# Mutating a minibinder against a BON domain protein

The target is a BON domain protein from Urbifossiella limnaea, possibly a single domain of it: MTGTAGVRTMNDCSVIVDLQPAVTAARQALAQTSYGWLQRVEVVLEAGRLVLRGEVPSFYLKQLAQVAVLALPDVPGLRNELRVTSGV

The starting design is a 94-residue minibinder: SEEEEEELSEAEERLMSMVVQLIWTAVEEFIEDKKLRKEGEKILAKQKTAKKAAKAGLKFLKKNAKGKMSPEDIYALIALSKFLKEAVAEALAN

Folding the sequences together gives this model.
């Protein structure tokens, strides 16, 4: 603990915000659903927020994916880019 | 206690922010006109609370997605928003 108190300020100024734990948590939340469609949703980081990509067969599933991720703690932000395939 | 009440008020604001995001996702899904989406975004951004933003967002959606959402689409938005509200209310009651 005390050893880190003398860390160089330049390294501190370049601190990388690690959002990978949020990506991992979001993927796990989607995988734990009983819906195979949500287990195949892509979660990526773009511009400091989570982005959901992929296809789902209904608007309900699009919204459910968003709810599952929004319920997590410390979500940095979320864009829902899932496409709803209306059975065409 | 007063600290618990302040935390509950903040939790309600966070919940309503999640509801606003669900409403906005519906706007993007059912309103394809990008100029109209920009108008909706500005309307939401000027609201002072998430609850007011949710009300404004639903009004905007009803006006501009009229005839675009099926009964099933409307149900999805309402049911999931209500589920979020009930889950937070239950957590706050305990």
């Amino acid at each position: 603990m005390t050893g880190t108190a003398g860390v160089r300020t330049m390294n501190d100024c370049s601190v990388i915000v690690d959002l990978q734990p949020a990506v991992t948590a979001a993927r796990q939340a989607l995988a734990q659903t009983s819906y195979g469609w949500l287990q195949r949703v892509e979660v990526v980081l773009e511009a400091g927020r989570l982005v959901l990509r992929g296809e789902v067969p209904s608007f309900y599933l699009k919204q459910l994916a968003q709810v599952a991720v929004l319920a997590l703690p410390d979500v940095p932000g979320l864009r829902n880019e899932l496409r709803v395939t209306s059975g065409v | 206690s007063e600290e618990e009440e302040e935390e509950l008020s903040e939790a309600e604001e966070r919940l309503m922010s999640m509801v606003v995001q669900l409403i906005w996702t519906a706007v993007e899904e059912f309103i394809e006109d990008k100029k109209l989406r920009k108008e909706g975004e500005k309307i939401l951004a000027k609201q002072k609370t998430a609850k007011k933003a949710a009300k404004a967002g639903l009004k905007f959606l009803k006006k501009n997605a009229k005839g675009k959402m099926s009964p099933e689409d409307i149900y999805a938005l309402i049911a999931l928003s209500k589920f979020l509200k009930e889950a937070v209310a239950e957590a706050l009651a305990n």

The site on the target combines a helical stretch from Phe59 to Ala71 with the strand residues Leu78, Arg79 and Asn80 and the loop residue Val84. It offers hydrophobic side chains (Phe59, Tyr60, Leu64, Val67, Leu70), glutamines (Gln63, Gln66) and positive charges (Lys62, Arg79). The binder meets it with helices 1 and 4.

Every structure and binding outcome here is computed, not measured. Each candidate is made from, and compared with, the best design so far, called the template.

## F30W/A76R

Binder Phe30, in helix 1, rests on target Phe59, while Ala76, in helix 4, lies against Phe59 and Tyr60. On this prediction, F30W/A76R would make binding far weaker. No reliable bound arrangement emerges. Both replacements are larger and may crowd the aromatic patch, although their effects cannot be separated.

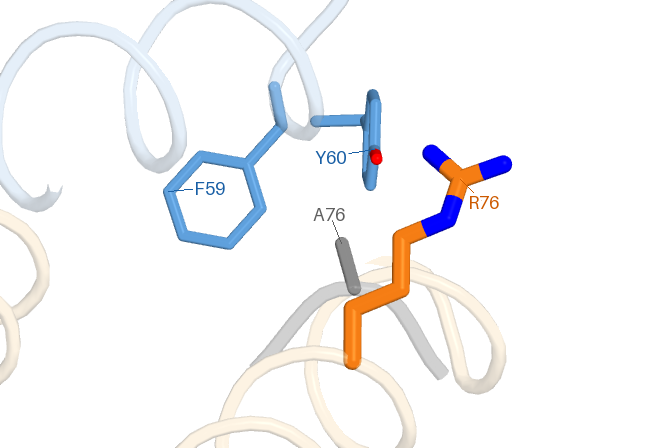
A76R near target Phe59 and Tyr60, overlaid on the template's pose, with the old side chain gray, the new one orange and target residues blue. Only one of the repeated predictions is pictured each time, with dashes for its possible hydrogen bonds; a bond that most other predictions lack is treated as absent in the text.

## E28Q/L84M

Binder Glu28, in helix 1, forms a salt bridge with target Arg79, and Leu84, in helix 4, contacts Val67. For the E28Q/L84M variant, we'd expect binding to be much weaker than the template's. The complex cannot be modelled with confidence. Glutamine lacks the charge that complements Arg79, and flexible methionine may fit Val67 less well; either could be responsible.

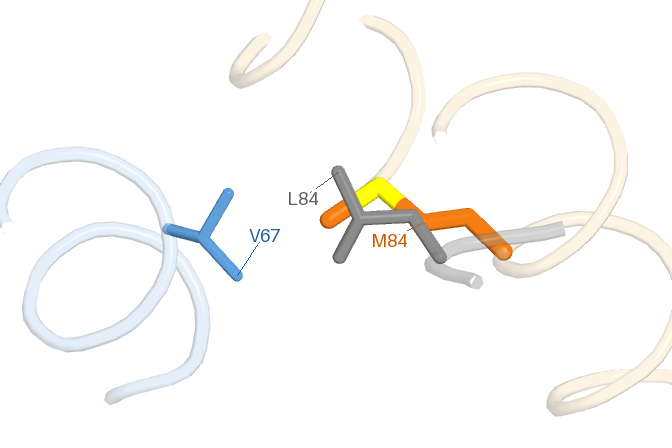
L84M beside target Val67, overlaid on the template's pose.

## Y75Q/F83L

Neither Tyr75 nor Phe83, both in binder helix 4, holds a steady target contact. Swap in Y75Q/F83L and the design ends up a stronger predicted binder, becoming the new template. Gln75 stays clear of the target, Leu83 grazes target Leu64 and Val67, and binder Gln21 loses its backbone hydrogen bond with Gln66. These contacts hardly explain the gain, though shedding bulky rings might let helix 4 settle better.

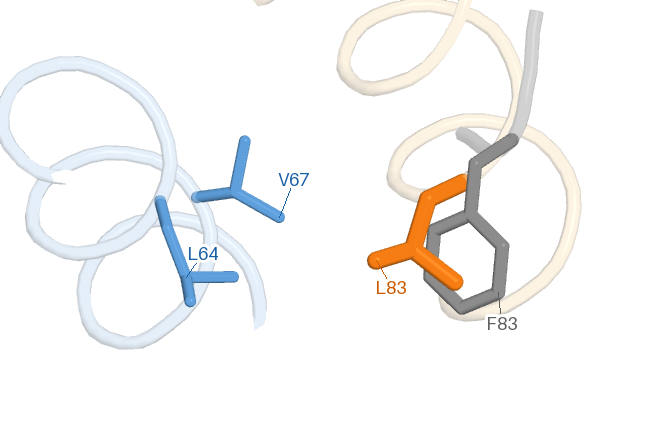
F83L beside target Leu64 and Val67.

## L80N

Binder Leu80, in helix 4, lies against target Tyr60, Gln63, Leu64 and Val67. With L80N in place, the binder is predicted to outbind the template, and this mutation is also carried forward.

Asn80 keeps the same neighbours and adds a hydrogen bond to the backbone of target Tyr60. The bond between binder Gln21 and target Gln66 returns, while binder Asp73 leaves Phe59 and Leu84 leaves Leu70 and Ala71. A small amide probably suits this position because it can both pack and reach a polar backbone group, which leucine cannot do.

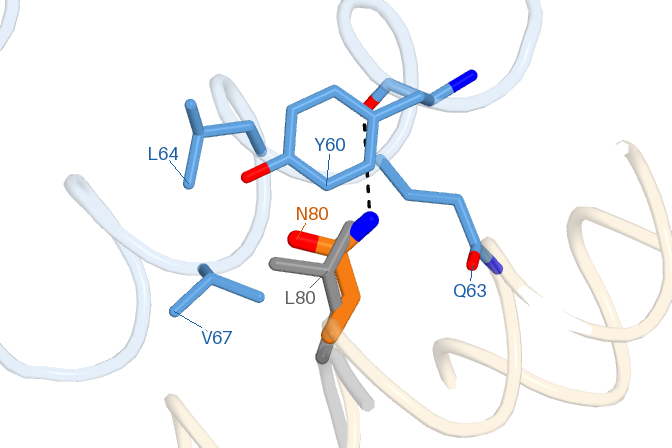
L80N among target Tyr60, Gln63, Leu64 and Val67.

## I74E/A87L

In binder helix 4, Ile74 has no steady target partner and Ala87 just brushes target Ala71. The prediction is that I74E/A87L would weaken binding greatly. Leu87 now packs against Ala71, and other contacts appear, including a hydrogen bond from binder Arg14 to the backbone of target Leu72. However, binder Ala76 leaves Phe59 and binder Asn80 leaves Leu64. Glu74 contacts nothing on the target, but its charge might disturb the binder's own packing.

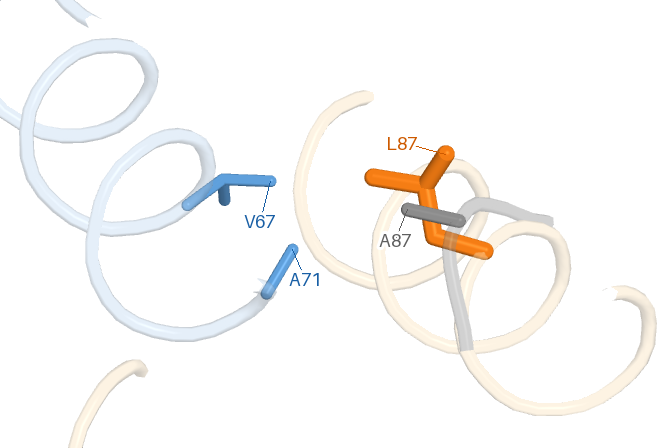
A87L near target Val67 and Ala71.

## K52G

Binder Lys52, in helix 3, has no lasting contact with the target. For K52G, we'd expect binding far below the template's. Gly52 has none either, yet binder Ala76 slips off target Phe59 as Asp73 reaches it, and Met18 meets Leu70. Glycine tends to destabilize helices, so a loosened scaffold is a plausible cause.

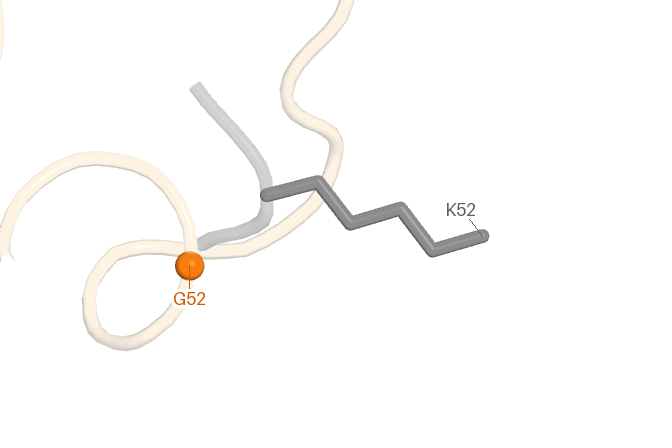
K52G, with the old binder overlaid on the new pose and no target residue near enough to draw.

## R14K/P71K

Binder Arg14, in helix 1, and Pro71, in helix 4, both lack steady target contacts. Swap in R14K/P71K and the design is predicted to bind much like the template, which is kept. Neither lysine engages the target, consistent with tolerant positions outside the interface.

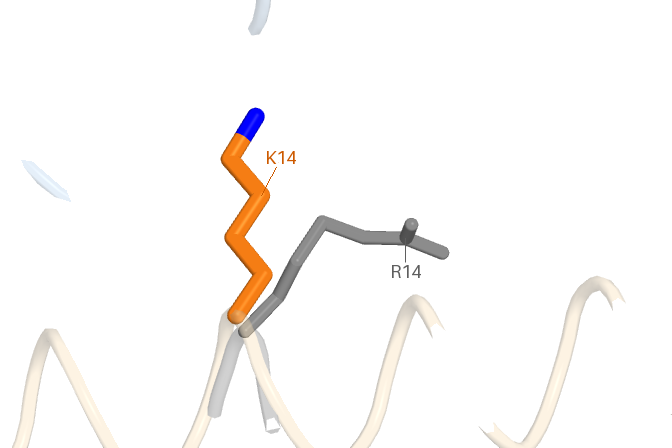
R14K, with no target residue near enough to draw.

## T25I/E28D

In helix 1, binder Thr25 hydrogen-bonds to target Gln66 and touches target Asn80, while Glu28 pairs with Arg79. With T25I/E28D in place, the binder appears in the model to underperform the template. Ile25 packs against target Lys62, Gln66 and Asn80 but has no hydroxyl for the hydrogen bond. Asp28 keeps the charge yet loses the salt bridge, probably because it is too short. The extra packing seems not to repay these polar losses.

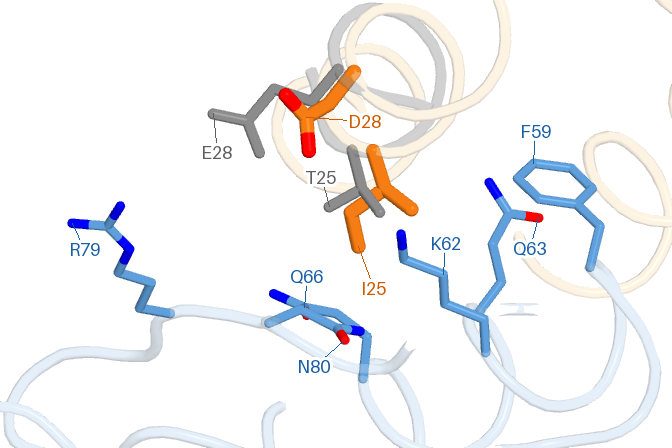
T25I/E28D with target Phe59, Lys62, Gln63, Gln66, Arg79 and Asn80.

## E6K/K55E

Binder Glu6, in helix 1, and Lys55, in helix 3, make no steady target contacts. On this prediction, reversing both charges would make binding far weaker. The new side chains also miss the target, although binder Asp73 replaces Ala76 against Phe59. The contacts offer little explanation; altered electrostatics within the binder is one possibility.

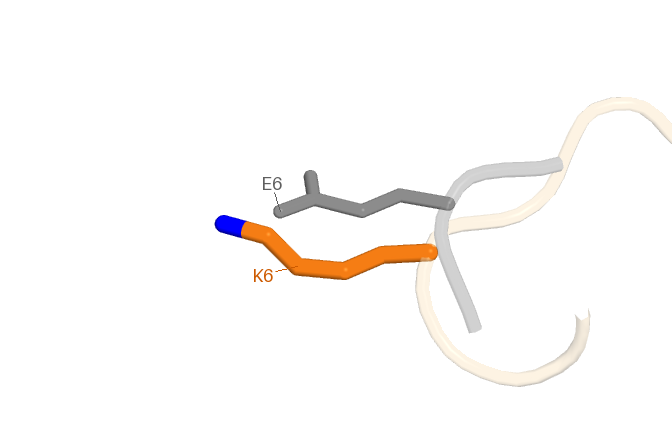
E6K, with no target residue within drawing range.

## A26V/N80V

Binder Ala26, in helix 1, sits against target Phe59, and binder Asn80 bonds to the Tyr60 backbone amid Gln63, Leu64 and Val67. For A26V/N80V, we'd expect much weaker binding than the template's. No dependable pose is found. Valine cannot supply asparagine's side-chain hydrogen bond, but leucine held a pose without it. Crowding at position 26, or the poor fit of β-branched residues in helices, may therefore contribute.

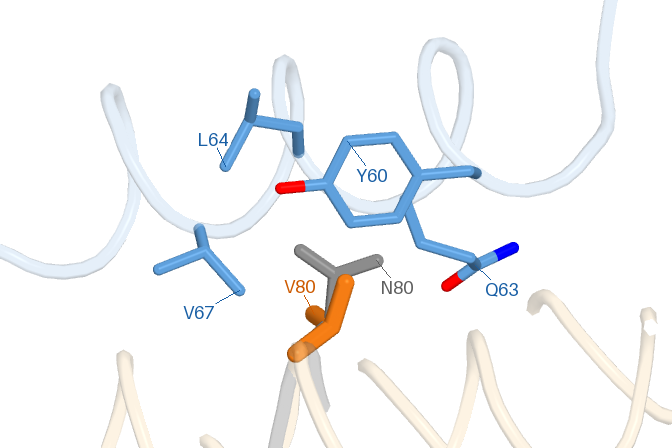
N80V with target Tyr60, Gln63, Leu64 and Val67.

## A65S/K85A

Binder Ala65 lies in a loop and Lys85 in helix 4, neither in steady contact with the target. Swap in A65S/K85A and the design ends up a far weaker predicted binder. The replacements remain outside the interface, but binder Ala76 loses Phe59 and binder Asn80 loses Leu64, while Met18 and Asp73 gain contacts. This suggests a shifted pose, for reasons the contacts do not reveal.

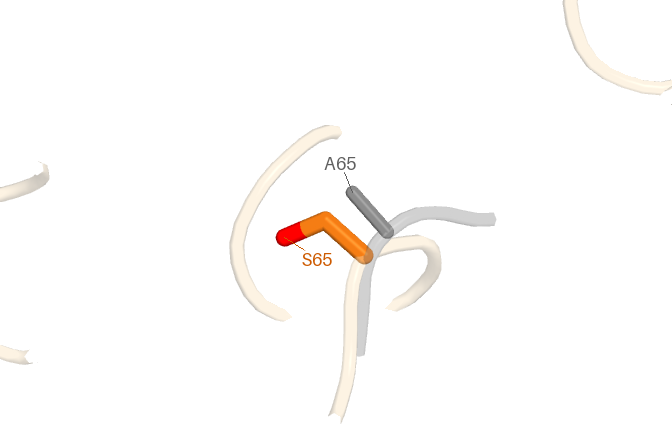
A65S, with no target residue close enough to show.

## R14K/K34P

Binder Arg14, in helix 1, and Lys34, in helix 2, have no steady target partners. With R14K/K34P in place, the binder is predicted to fall far short of the template. Lys14 only skims target Asp74, Pro34 makes no contact, and binder Ala76 and Asn80 again lose Phe59 and Leu64, respectively. Since R14K was tolerated alongside P71K, the likelier cause is proline distorting helix 2.

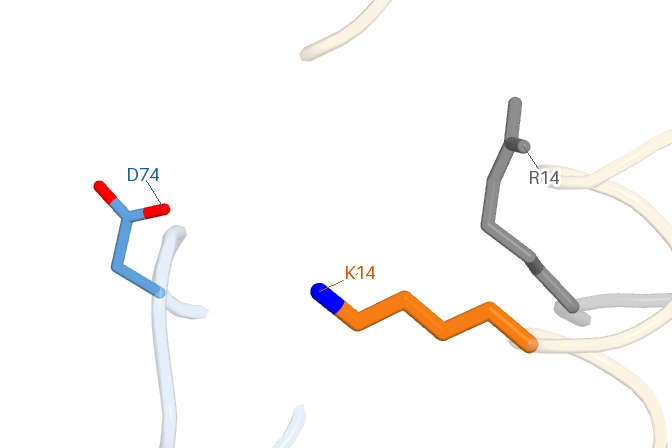
R14K near target Asp74.

## E29K

Binder Glu29, in helix 1, packs against target Phe59 and Val84 and forms a salt bridge with Lys62. The prediction is that E29K would make binding far weaker. This single mutation leaves no credible model of the complex. Lysine would put a positive charge beside Lys62, presumably turning attraction into repulsion.

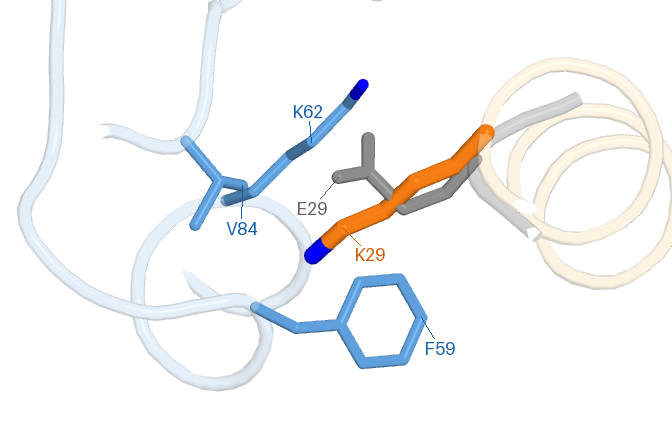
E29K with target Phe59, Lys62 and Val84, overlaid on the template's pose.

## A87L

Binder Ala87, in helix 4, makes only glancing contact with target Ala71. For A87L alone, we'd expect binding on par with the template's, so it is not carried forward. Leu87 packs against Ala71 and binder Leu83 settles onto Val67, but added hydrophobic contact at this edge apparently matters little. The earlier loss with I74E/A87L thus points to I74E, alone or in combination.

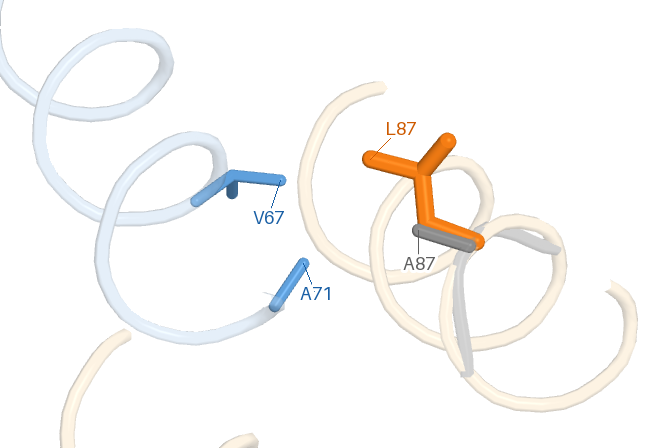
A87L beside target Val67 and Ala71.

## L22Q/A26S

In helix 1, binder Leu22 lies against target Gln66 and Val67 and shares a backbone hydrogen bond with Gln63, while Ala26 touches Phe59. Swap in L22Q/A26S and the design ends up binding far more weakly in the prediction. Its placement on the target becomes uncertain. Both mutations bring polar groups against hydrophobic surface, where shedding water is probably costly.

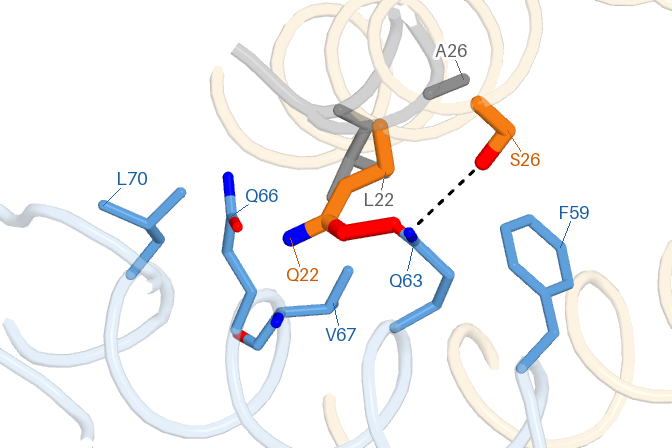
L22Q/A26S with target Phe59, Gln63, Gln66, Val67 and Leu70.

## E28Q/E29M

Binder Glu28 and Glu29 form helix 1's salt bridges to target Arg79 and Lys62, and Glu29 also touches Phe59 and Val84. With E28Q/E29M in place, the binder is expected to underperform the template by a wide margin. No trustworthy complex results. Methionine could still pack, but neither replacement is charged, so the loss of ion pairing is the likely reason.

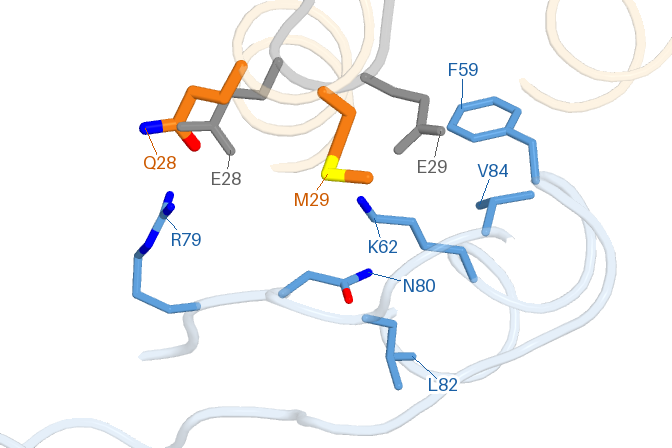
E28Q/E29M with target Phe59, Lys62, Arg79, Asn80, Leu82 and Val84, overlaid on the template's pose.

## L77N

Binder Leu77, in helix 4, lightly touches target Phe59 and Gln63. On this prediction, L77N would make binding essentially no different, and the template stands. Asn77 hydrogen-bonds to Gln63, as binder Asn80 now does, and Met18 reaches Leu70. The new bonds may merely replace ones otherwise made with water.

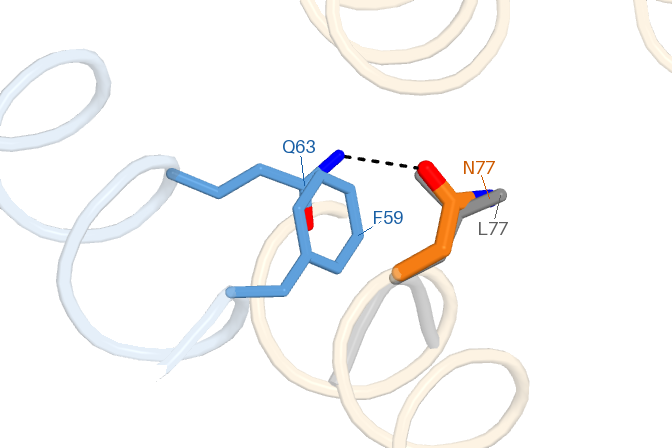
L77N beside target Phe59 and Gln63.

## N80P

Binder Asn80 bonds to the backbone of target Tyr60 and packs against Tyr60, Gln63, Leu64 and Val67. For N80P, we'd expect binding to be far weaker than the template's. Pro80 retains only Val67, and binder Gln21 exchanges its backbone hydrogen bond with Gln66 for other contacts with that residue. Proline cannot donate a hydrogen bond and probably bends helix 4 as well.

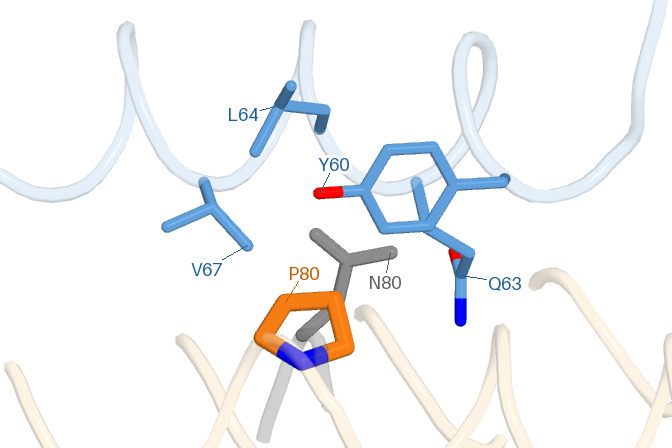
N80P with target Tyr60, Gln63, Leu64 and Val67.

## L77I

Binder Leu77 sits at the fringe of target Phe59 and Gln63. Swap in L77I and the design is predicted to bind about as well as the template, which stays. Ile77 packs against Phe59, while binder Asn80 bonds to Gln63 and Met18 meets Leu70. With leucine, asparagine and isoleucine faring alike, this position seems permissive.

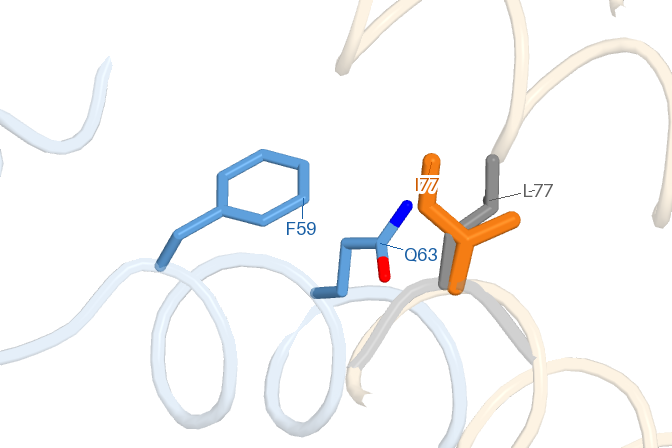
L77I beside target Phe59 and Gln63.

## The resulting design

The best design carries Y75Q/L80N/F83L, has a confidently modelled interface and is predicted to bind far better than the starting design.

Its sequence is: SEEEEEELSEAEERLMSMVVQLIWTAVEEFIEDKKLRKEGEKILAKQKTAKKAAKAGLKFLKKNAKGKMSPEDIQALIANSKLLKEAVAEALAN

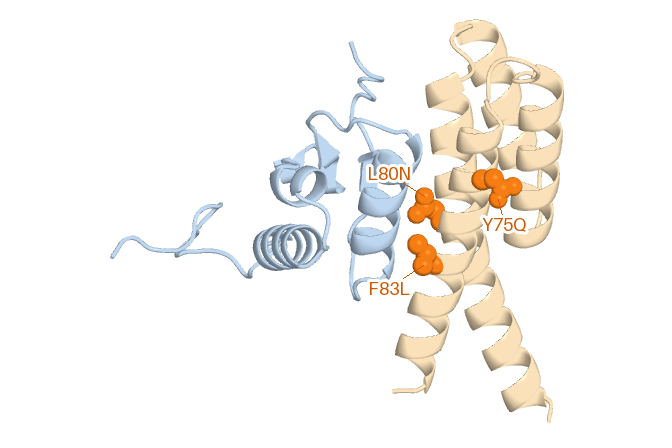
The final complex, with the target pale blue, the binder pale orange and side chains that differ from the start as orange spheres.

## What this target wants from a binder

The predictions favor a hydrophobic centre flanked by well-placed polar groups. Binder Ala26, Phe30 and Ala76 surround target Phe59, with Ala76 also touching Tyr60, while Leu22 and Leu84 cover Val67. Small residues at 26 and 76 and nonpolar ones at 22, 30 and 84 look safest, although these positions were only mutated in pairs.

At binder position 80, asparagine is favored, combining packing with a hydrogen bond to the target's Tyr60 backbone. Along helix 1, Gln21 and Thr25 bond to target Gln66, and glutamates at 28 and 29 reach Arg79 and Lys62. The evidence for an acidic residue is clearest at 29. Gln75 and Leu83 are favored as a pair, whereas extra contacts from 77 or 87 bring no predicted gain.

The predictions argue against a positive charge facing target Lys62, neutralized or shortened glutamates, added bulk around Phe59, and proline or glycine within helices. Positions away from the target also need care, since several mutations there sharply weaken predicted binding.